# Substitutions in a minibinder against a Helicobacter pylori repeat protein

The starting design is a 65-residue minibinder that lays two helices against its target, a tetratricopeptide repeat protein from Helicobacter pylori. All structures and binding outcomes here come from computation, not experiment.

Target sequence: AKGVQKDLKKALANFKRGCHLKDGASCVSLGYMYEAGMNVRQNEEEALNLYKKGCSLKEGSGCYNVAVMYYTGKGAPKDLDKATSYYKKGCALGFSGSCKILEVVGKKSDNLQDDAQNDTQDDTQ

Starting design: SEEEERVLRMLEDVALPFLREHIAVLEKDVEGDPELEEALEEAAEQVRRDIEEIFEKRIEKAEAQ

Here is the predicted structure of the unmutated complex.
Amino acid sequence: AKGVQKDLKKALANFKRGCHLKDGASCVSLGYMYEAGMNVRQNEEEALNLYKKGCSLKEGSGCYNVAVMYYTGKGAPKDLDKATSYYKKGCALGFSGSCKILEVVGKKSDNLQDDAQNDTQDDTQ
Amino acid sequence: SEEEERVLRMLEDVALPFLREHIAVLEKDVEGDPELEEALEEAAEQVRRDIEEIFEKRIEKAEAQ
């Protein structure tokens, strides 16, 4: 048990240092630690912030994780527009699963738009 | 190695469960649409592979040390 706690403390310090040094993957790993409460008090808002930093540093998995958190409302209020924006960023960075998620979410949205066509919007007085 | 064990633990204990939570929400959103359900299965498998590839690269870097 002490050896496991020691290893997690070293991991936390290393990921903090790497993220400070602009290693996007380290930021995402630190975000995972905060999301799961690994040797830190669990904090979804901090995890989200760290995933965003990883995304801005071109780590595609960070962009995907941000999208998931906005899609499910973890760490921030649910926001499908932001989720979609971050899925797009992950897709552009080569996280191809985000591209496929966009297709699912986009087809759902297109179906709703087909049903939501509204003639009254053209009659503004 | 110590680093390898840490990377694998994060994949199994955090990243994959996070994916499963995400897919569960999407499954409810597309429930009743077989075309979207099939597309989601393909998307989920691709996300899983993307995540595993990232962690495999981290393990390869650790082994190179």

On the binder's first helix, Met10, Val14 and Ala15 meet target Tyr32, Phe18 rests near target Val68, and His22 hydrogen-bonds to target Tyr64 and Tyr87. On its second helix, Val47, Ile51 and Ile54 gather around target Phe95, while Asp50 hydrogen-bonds to target Ser96 and Gly97.

Each trial makes substitutions in the best design so far and is compared with it.

## Trial 1: E35R + Q46E

What follows from changing two charges on the second helix?

Result: The ranking is about the same. Arg35 gives up the salt bridge Glu35 made with target Lys107, while Glu46 keeps glutamine's hydrogen bond to target Ser96. That salt bridge seems dispensable, though other changes could mask its loss.

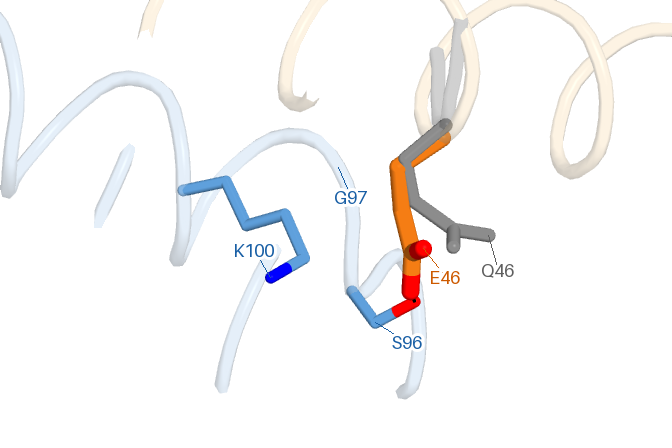
Q46E beside target Ser96, Gly97 and Lys100, with the old side chain gray, the new one orange and target residues blue. Each close-up shows one of several predicted models, with close polar atoms joined by dashes; only those that persist from model to model count as bonds in the text.

## Trial 2: E5A + D50N

How does removing an acid from each helix affect the design?

Result: It ranks far worse, and no reliable pose emerges. Glu5 had no lasting target contact, whereas Asp50 bonded to the backbone of target Ser96 and Gly97. Backbone NH groups suit a carboxylate, which casts suspicion on D50N without isolating it.

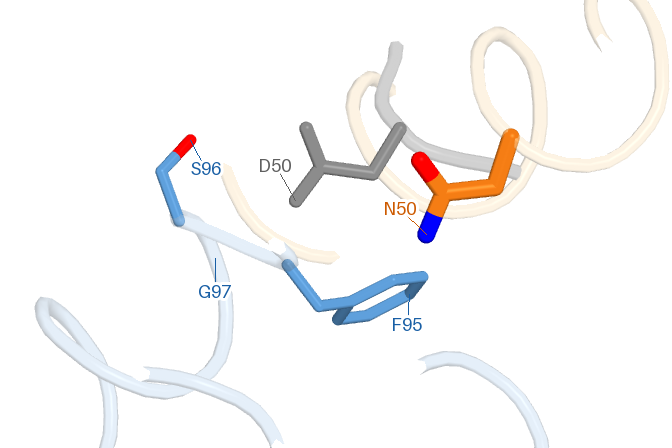
D50N near target Phe95, Ser96 and Gly97, with the variant overlaid on the earlier pose.

## Trial 3: E4M + D50N

What if Asn50 is paired with methionine near the N-terminus?

Result: Affinity is expected to fall sharply. Glu4 had no stable contact to lose, and again the binder cannot be placed with confidence. The shared D50N looks unfavorable in these two combinations.

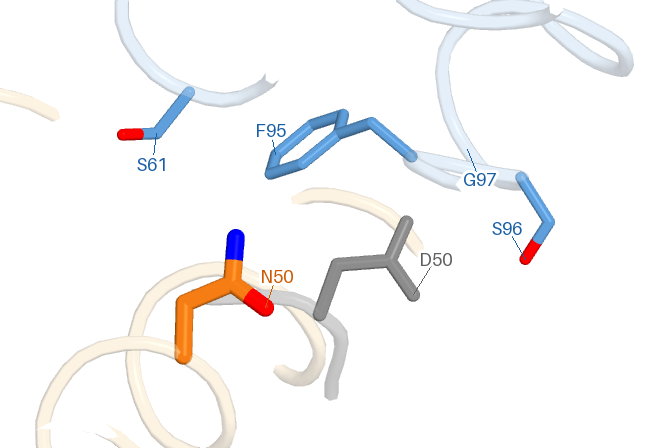
D50N near target Ser61, Phe95, Ser96 and Gly97, superimposed on the earlier pose.

## Trial 4: L19I + D50V

How do two beta-branched side chains fare?

Result: This pair ranks far worse, with no dependable pose. Leu19 only grazed target Tyr64. Valine cannot reproduce the side-chain hydrogen bonds of Asp50, making D50V the likelier cause.

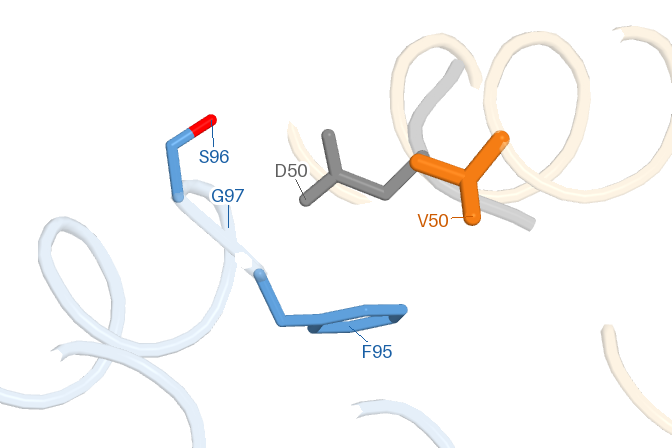
D50V beside target Phe95, Ser96 and Gly97, with the variant placed on the earlier pose.

## Trial 5: A39L + Q46E

What do leucine and glutamate do together on the second helix?

Result: Predicted affinity is essentially unchanged. Ala39 hardly reached target Val104, while the longer Leu39 lies against it and target Glu103. Glu46 preserves glutamine's contacts. The added packing brings no net gain here.

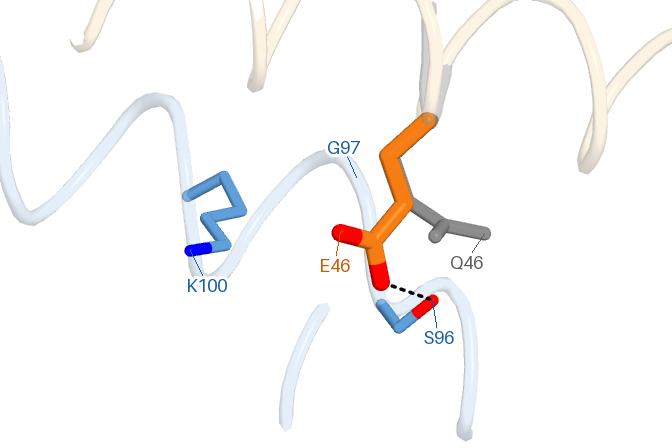
Q46E with target Ser96, Gly97 and Lys100.

## Trial 6: M10T + V47M

What comes of shortening one side chain and lengthening another?

Result: The variant ranks worse. Thr10 loses methionine's packing against target Phe15, Ser29 and Tyr32. Met47 keeps valine's neighbors and reaches target Ile101, which binder His22 stops touching. Lost nonpolar coverage or crowding could be responsible.

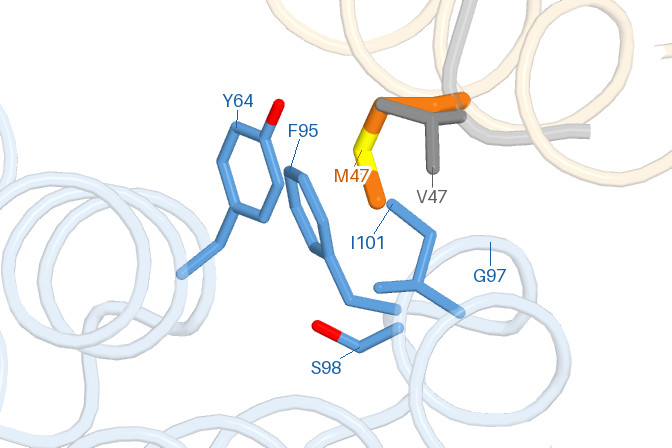
V47M among target Tyr64, Phe95, Gly97, Ser98 and Ile101.

## Trial 7: D29A + V47I

How does the design respond to alanine late in the first helix and isoleucine in the second?

Result: These substitutions are expected to reduce affinity. Ala29 still touches target Lys108 but cannot make aspartate's hydrogen bond to target Tyr71. Ile47 adds contact with target Ile101, so extra reach there again accompanies a poorer ranking, though the lost bond may be to blame.

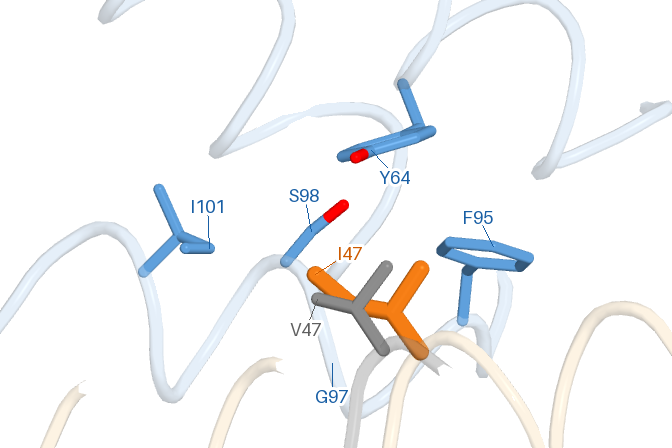
V47I surrounded by target Tyr64, Phe95, Gly97, Ser98 and Ile101.

## Trial 8: L36E + I54V

What is the effect of reducing hydrophobicity at both ends of the second helix?

Result: The ranking hardly moves. Glu36 stays against target Lys107, where its charge is compatible, but loses leucine's contact with target Lys108. The shorter Val54 only brushes target Phe95. Both positions appear to allow some variation.

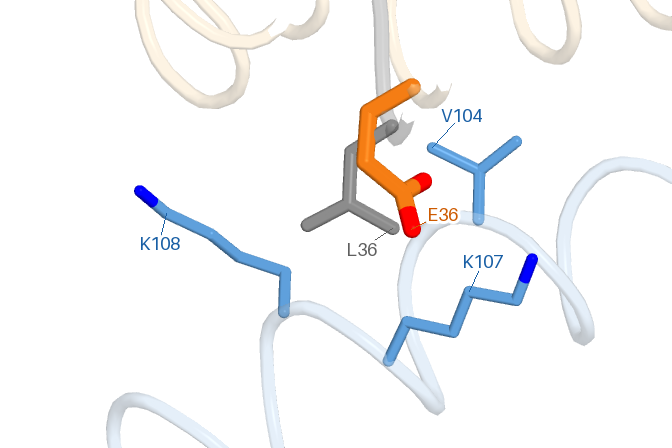
L36E next to target Val104, Lys107 and Lys108.

## Trial 9: F18Y + D33H + D50M + R58Y

What happens when both helices and their connecting loop change?

Result: The design ranks far worse, and its pose shifts. Met50 leaves aspartate's hydrogen-bonding site for target Ala25, Val28 and Glu59. Tyr18 keeps only target Glu35 of phenylalanine's partners, Tyr58 loses arginine's bonds to target Ala25 and Ser29, and His33 meets target Val104. Losing the polar anchors may let the binder slide.

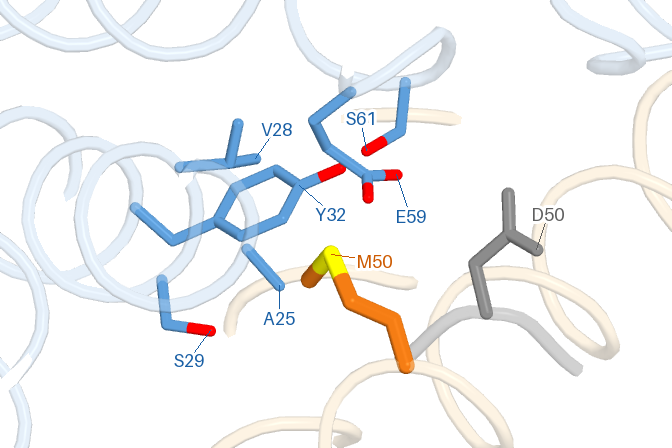
D50M near target Ala25, Val28, Ser29, Tyr32, Glu59 and Ser61, with the old binder overlaid on the new pose.

## Trial 10: D29H + Q46I

Can histidine and isoleucine stand in for two polar residues?

Result: Lower affinity is predicted. His29 retains a hydrogen bond to target Tyr71 but lacks aspartate's negative charge near target Lys108. Ile46 packs where glutamine did, yet cannot bond to target Ser96. Either loss could matter.

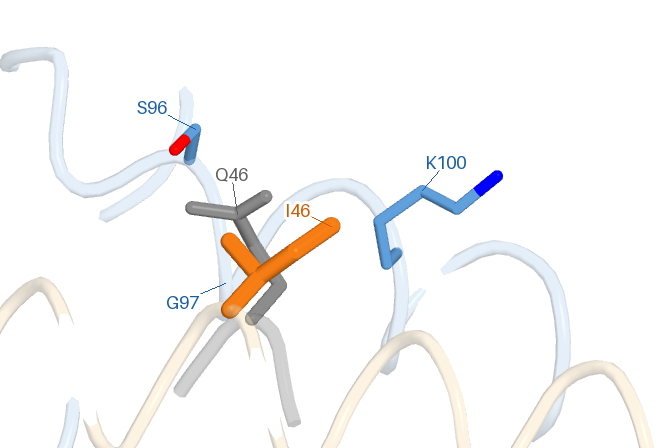
Q46I against target Ser96, Gly97 and Lys100.

## Trial 11: E21R + A39L

What does Leu39 do alongside a charge reversal on the first helix?

Result: The pair ranks far better and is carried forward as the best design so far. Leu39 reaches target Glu103 and Lys107, which alanine did not. Arg21 loses glutamate's salt bridge to target Lys74. Near the binder's N-terminus, Arg6 gains a salt bridge to target Asp7, and Glu2 no longer sits near that like charge.

This rearrangement may help, but local contacts do not explain so large a gain. A39L made no net difference alongside Q46E, so it cannot simply take the credit.

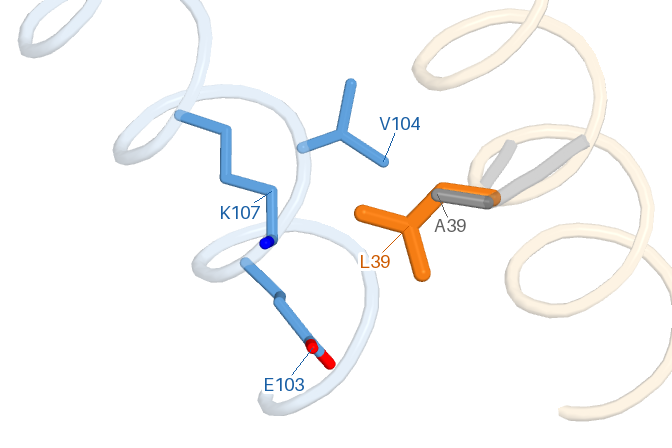
A39L beside target Glu103, Val104 and Lys107.

## Trial 12: F18L + E42Q

How do leucine for an aromatic ring and an amide for an acid compare?

Result: They rank worse. Leu18 keeps target Tyr32 and Glu35 but loses Ala36, and the binder's Arg6 salt bridge disappears. Position 42 merely skims target Lys100 either way, so the smaller side chain at 18 is the likelier cause.

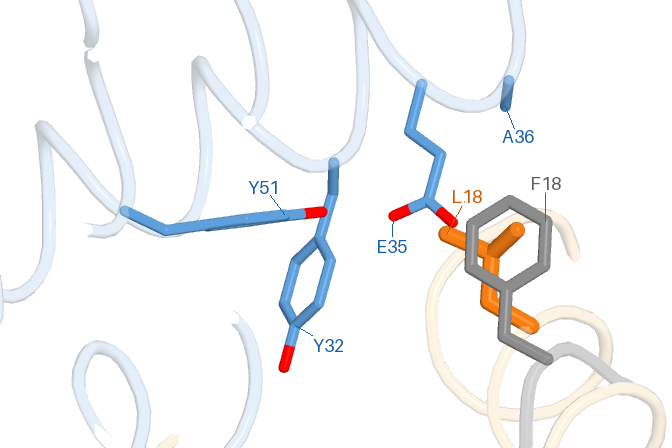
F18L with target Tyr32, Glu35, Ala36 and Tyr51.

## Trial 13: F18A + Q46E

What if position 18 shrinks to alanine while 46 becomes acidic?

Result: A large drop in affinity is expected. Ala18 scarcely reaches target Glu35, abandoning the surface the ring covered. Glu46 keeps glutamine's contacts and was tolerated in earlier pairs, which points to a need for bulk at 18.

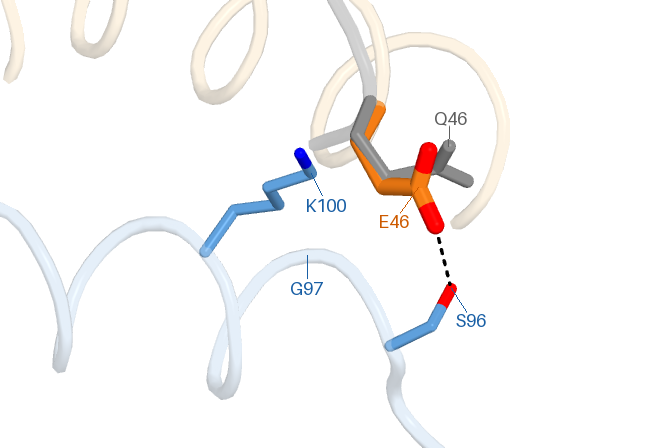
Q46E alongside target Ser96, Gly97 and Lys100.

## Trial 14: E4M + E5A + R20E + D50N

What happens when the substitutions from trials 2 and 3 are combined with R20E?

Result: The combination is expected to enhance affinity, and all four substitutions are carried forward. Met4 settles against target Ala11, Asn14 and Phe15, a largely nonpolar patch that glutamate left unused. Asn50 keeps aspartate's hydrogen bonds to target Ser96 and Gly97. Positions 5 and 20 make no lasting contact before or after.

Met4's packing is a plausible contributor, but nothing isolates it. Asparagine can evidently serve at 50 in this background, and the contacts do not explain why the earlier pairs fared so differently.

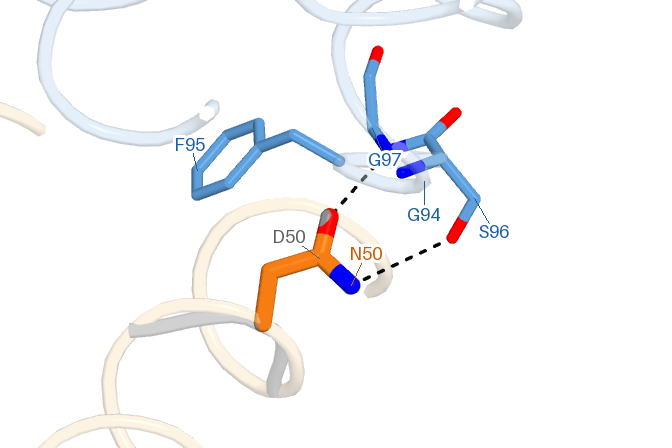
D50N with target Gly94, Phe95, Ser96 and Gly97.

## Trial 15: A15M + H22F + L40V + V47Q

How does the center of the interface respond to changes in size and polarity?

Result: The ranking is worse. Phe22 packs against target Val68, Tyr71 and Ile101 but cannot make histidine's hydrogen bonds to target Tyr64 and Tyr87. Gln47 brings a polar group among valine's aromatic neighbors, and binder Asn50 loses its bonds to the target backbone. Met15 still meets target Tyr32, and Val40 rests on target Val104. The lost hydrogen bonds probably contribute.

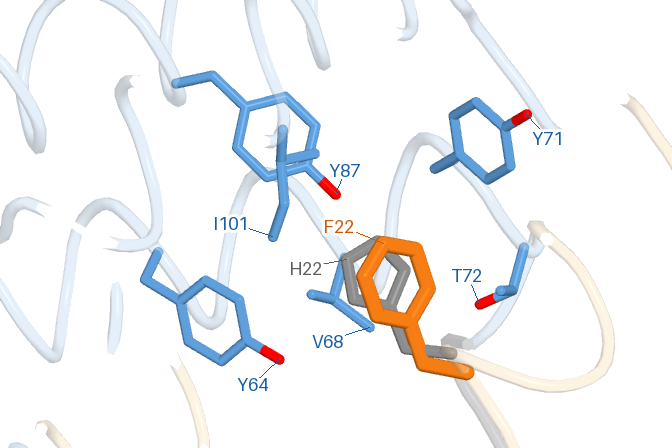
H22F among target Tyr64, Val68, Tyr71, Thr72, Tyr87 and Ile101.

## Trial 16: M4K + N50W + I54Y + R58W

What do an N-terminal lysine and three aromatics on the second helix bring?

Result: Predicted affinity falls steeply. Lys4 gives up most of methionine's packing. Trp50 touches target Ser61 and Phe95 but loses asparagine's hydrogen bonds, and Tyr54 trades target Phe95 for Glu59. Trp58 meets target Ala25, as arginine did. Large rings appear a poor replacement for the close fit around target Phe95.

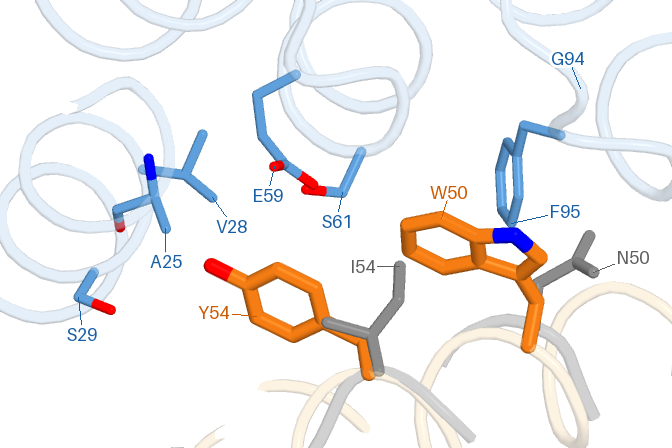
N50W and I54Y near target Ala25, Val28, Ser29, Glu59, Ser61, Gly94 and Phe95.

## Trial 17: Q46E + R48K

How does Glu46 fare with a swap between basic residues nearby?

Result: The variant ranks about level with the best design so far. Glu46 maintains the hydrogen bond to target Ser96 and adds contact with target Lys100, while neither residue at 48 engages the target. Acid and amide seem interchangeable at 46.

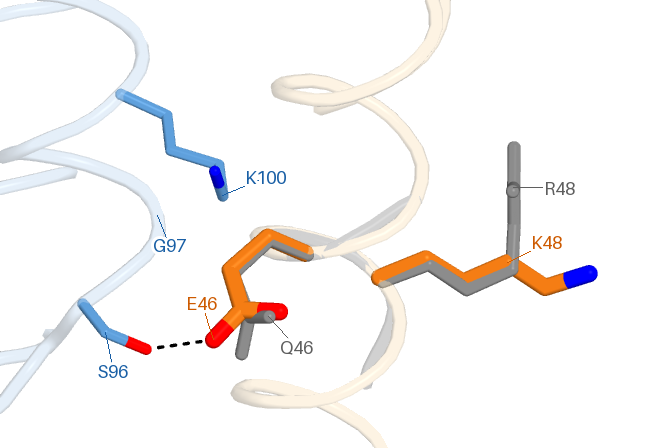
Q46E and R48K, with target Ser96, Gly97 and Lys100.

## Trial 18: L11I + L26D + L39F + I54V

What follows from replacing four aliphatic side chains?

Result: The design ranks far worse and has no trustworthy pose. Leu11 had packed against target Phe15, Ser29 and Met38, Leu39 around target Val104, and Ile54 against target Phe95. Asp26 would put a charge where leucine met target Tyr71 and Ile101. That is a likely penalty, though the four effects cannot be separated.

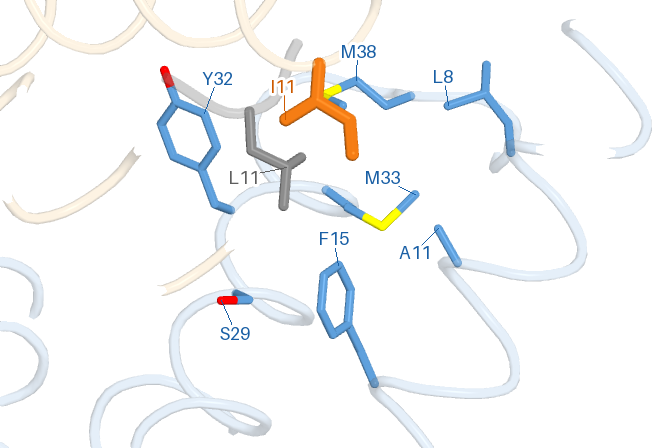
L11I near target Leu8, Ala11, Phe15, Ser29, Tyr32, Met33 and Met38, with the variant overlaid on the earlier pose.

## The final design

The best design overall comes from trial 14 and carries E4M + E5A + R20E + E21R + A39L + D50N. It ranks far better than the start, with a confidently predicted interface.

Final design: SEEMARVLRMLEDVALPFLERHIAVLEKDVEGDPELEELLEEAAEQVRRNIEEIFEKRIEKAEAQ

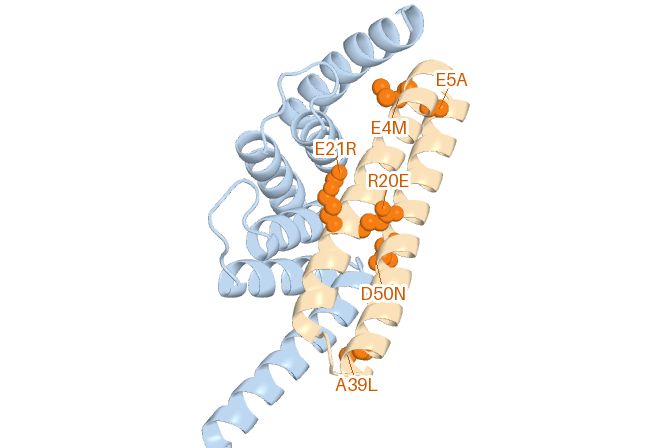
The final complex, with the target pale blue, the binder pale orange and side chains that differ from the start as orange spheres.

## What this target wants from a binder

On the binder's first helix, the predictions favor nonpolar Met4, Val7, Met10 and Leu11 over the target's Leu8, Ala11, Phe15 and Met38, with Arg6 pairing with target Asp7. Further along, they favor phenylalanine's bulk at 18, hydrogen bonds from His22 and Asp29 to the target's tyrosines, and a nonpolar Leu26. Arg21 and Leu39 are favored as a pair.

On the second helix, they favor compact Val47 and aliphatic Ile51 and Ile54 around target Phe95. Position 50 calls for a small hydrogen-bonding side chain facing target Ser96 and Gly97: aspartate or, depending on the background, asparagine. Position 46 accepts glutamine or glutamate.

The predictions disfavor combinations that shrink Phe18, put a hydrophobic residue at 50, enlarge Val47, place an acid at 26 or remove the central hydrogen bonds. Because every trial changes several residues, these preferences are inferences that may depend on the rest of the binder.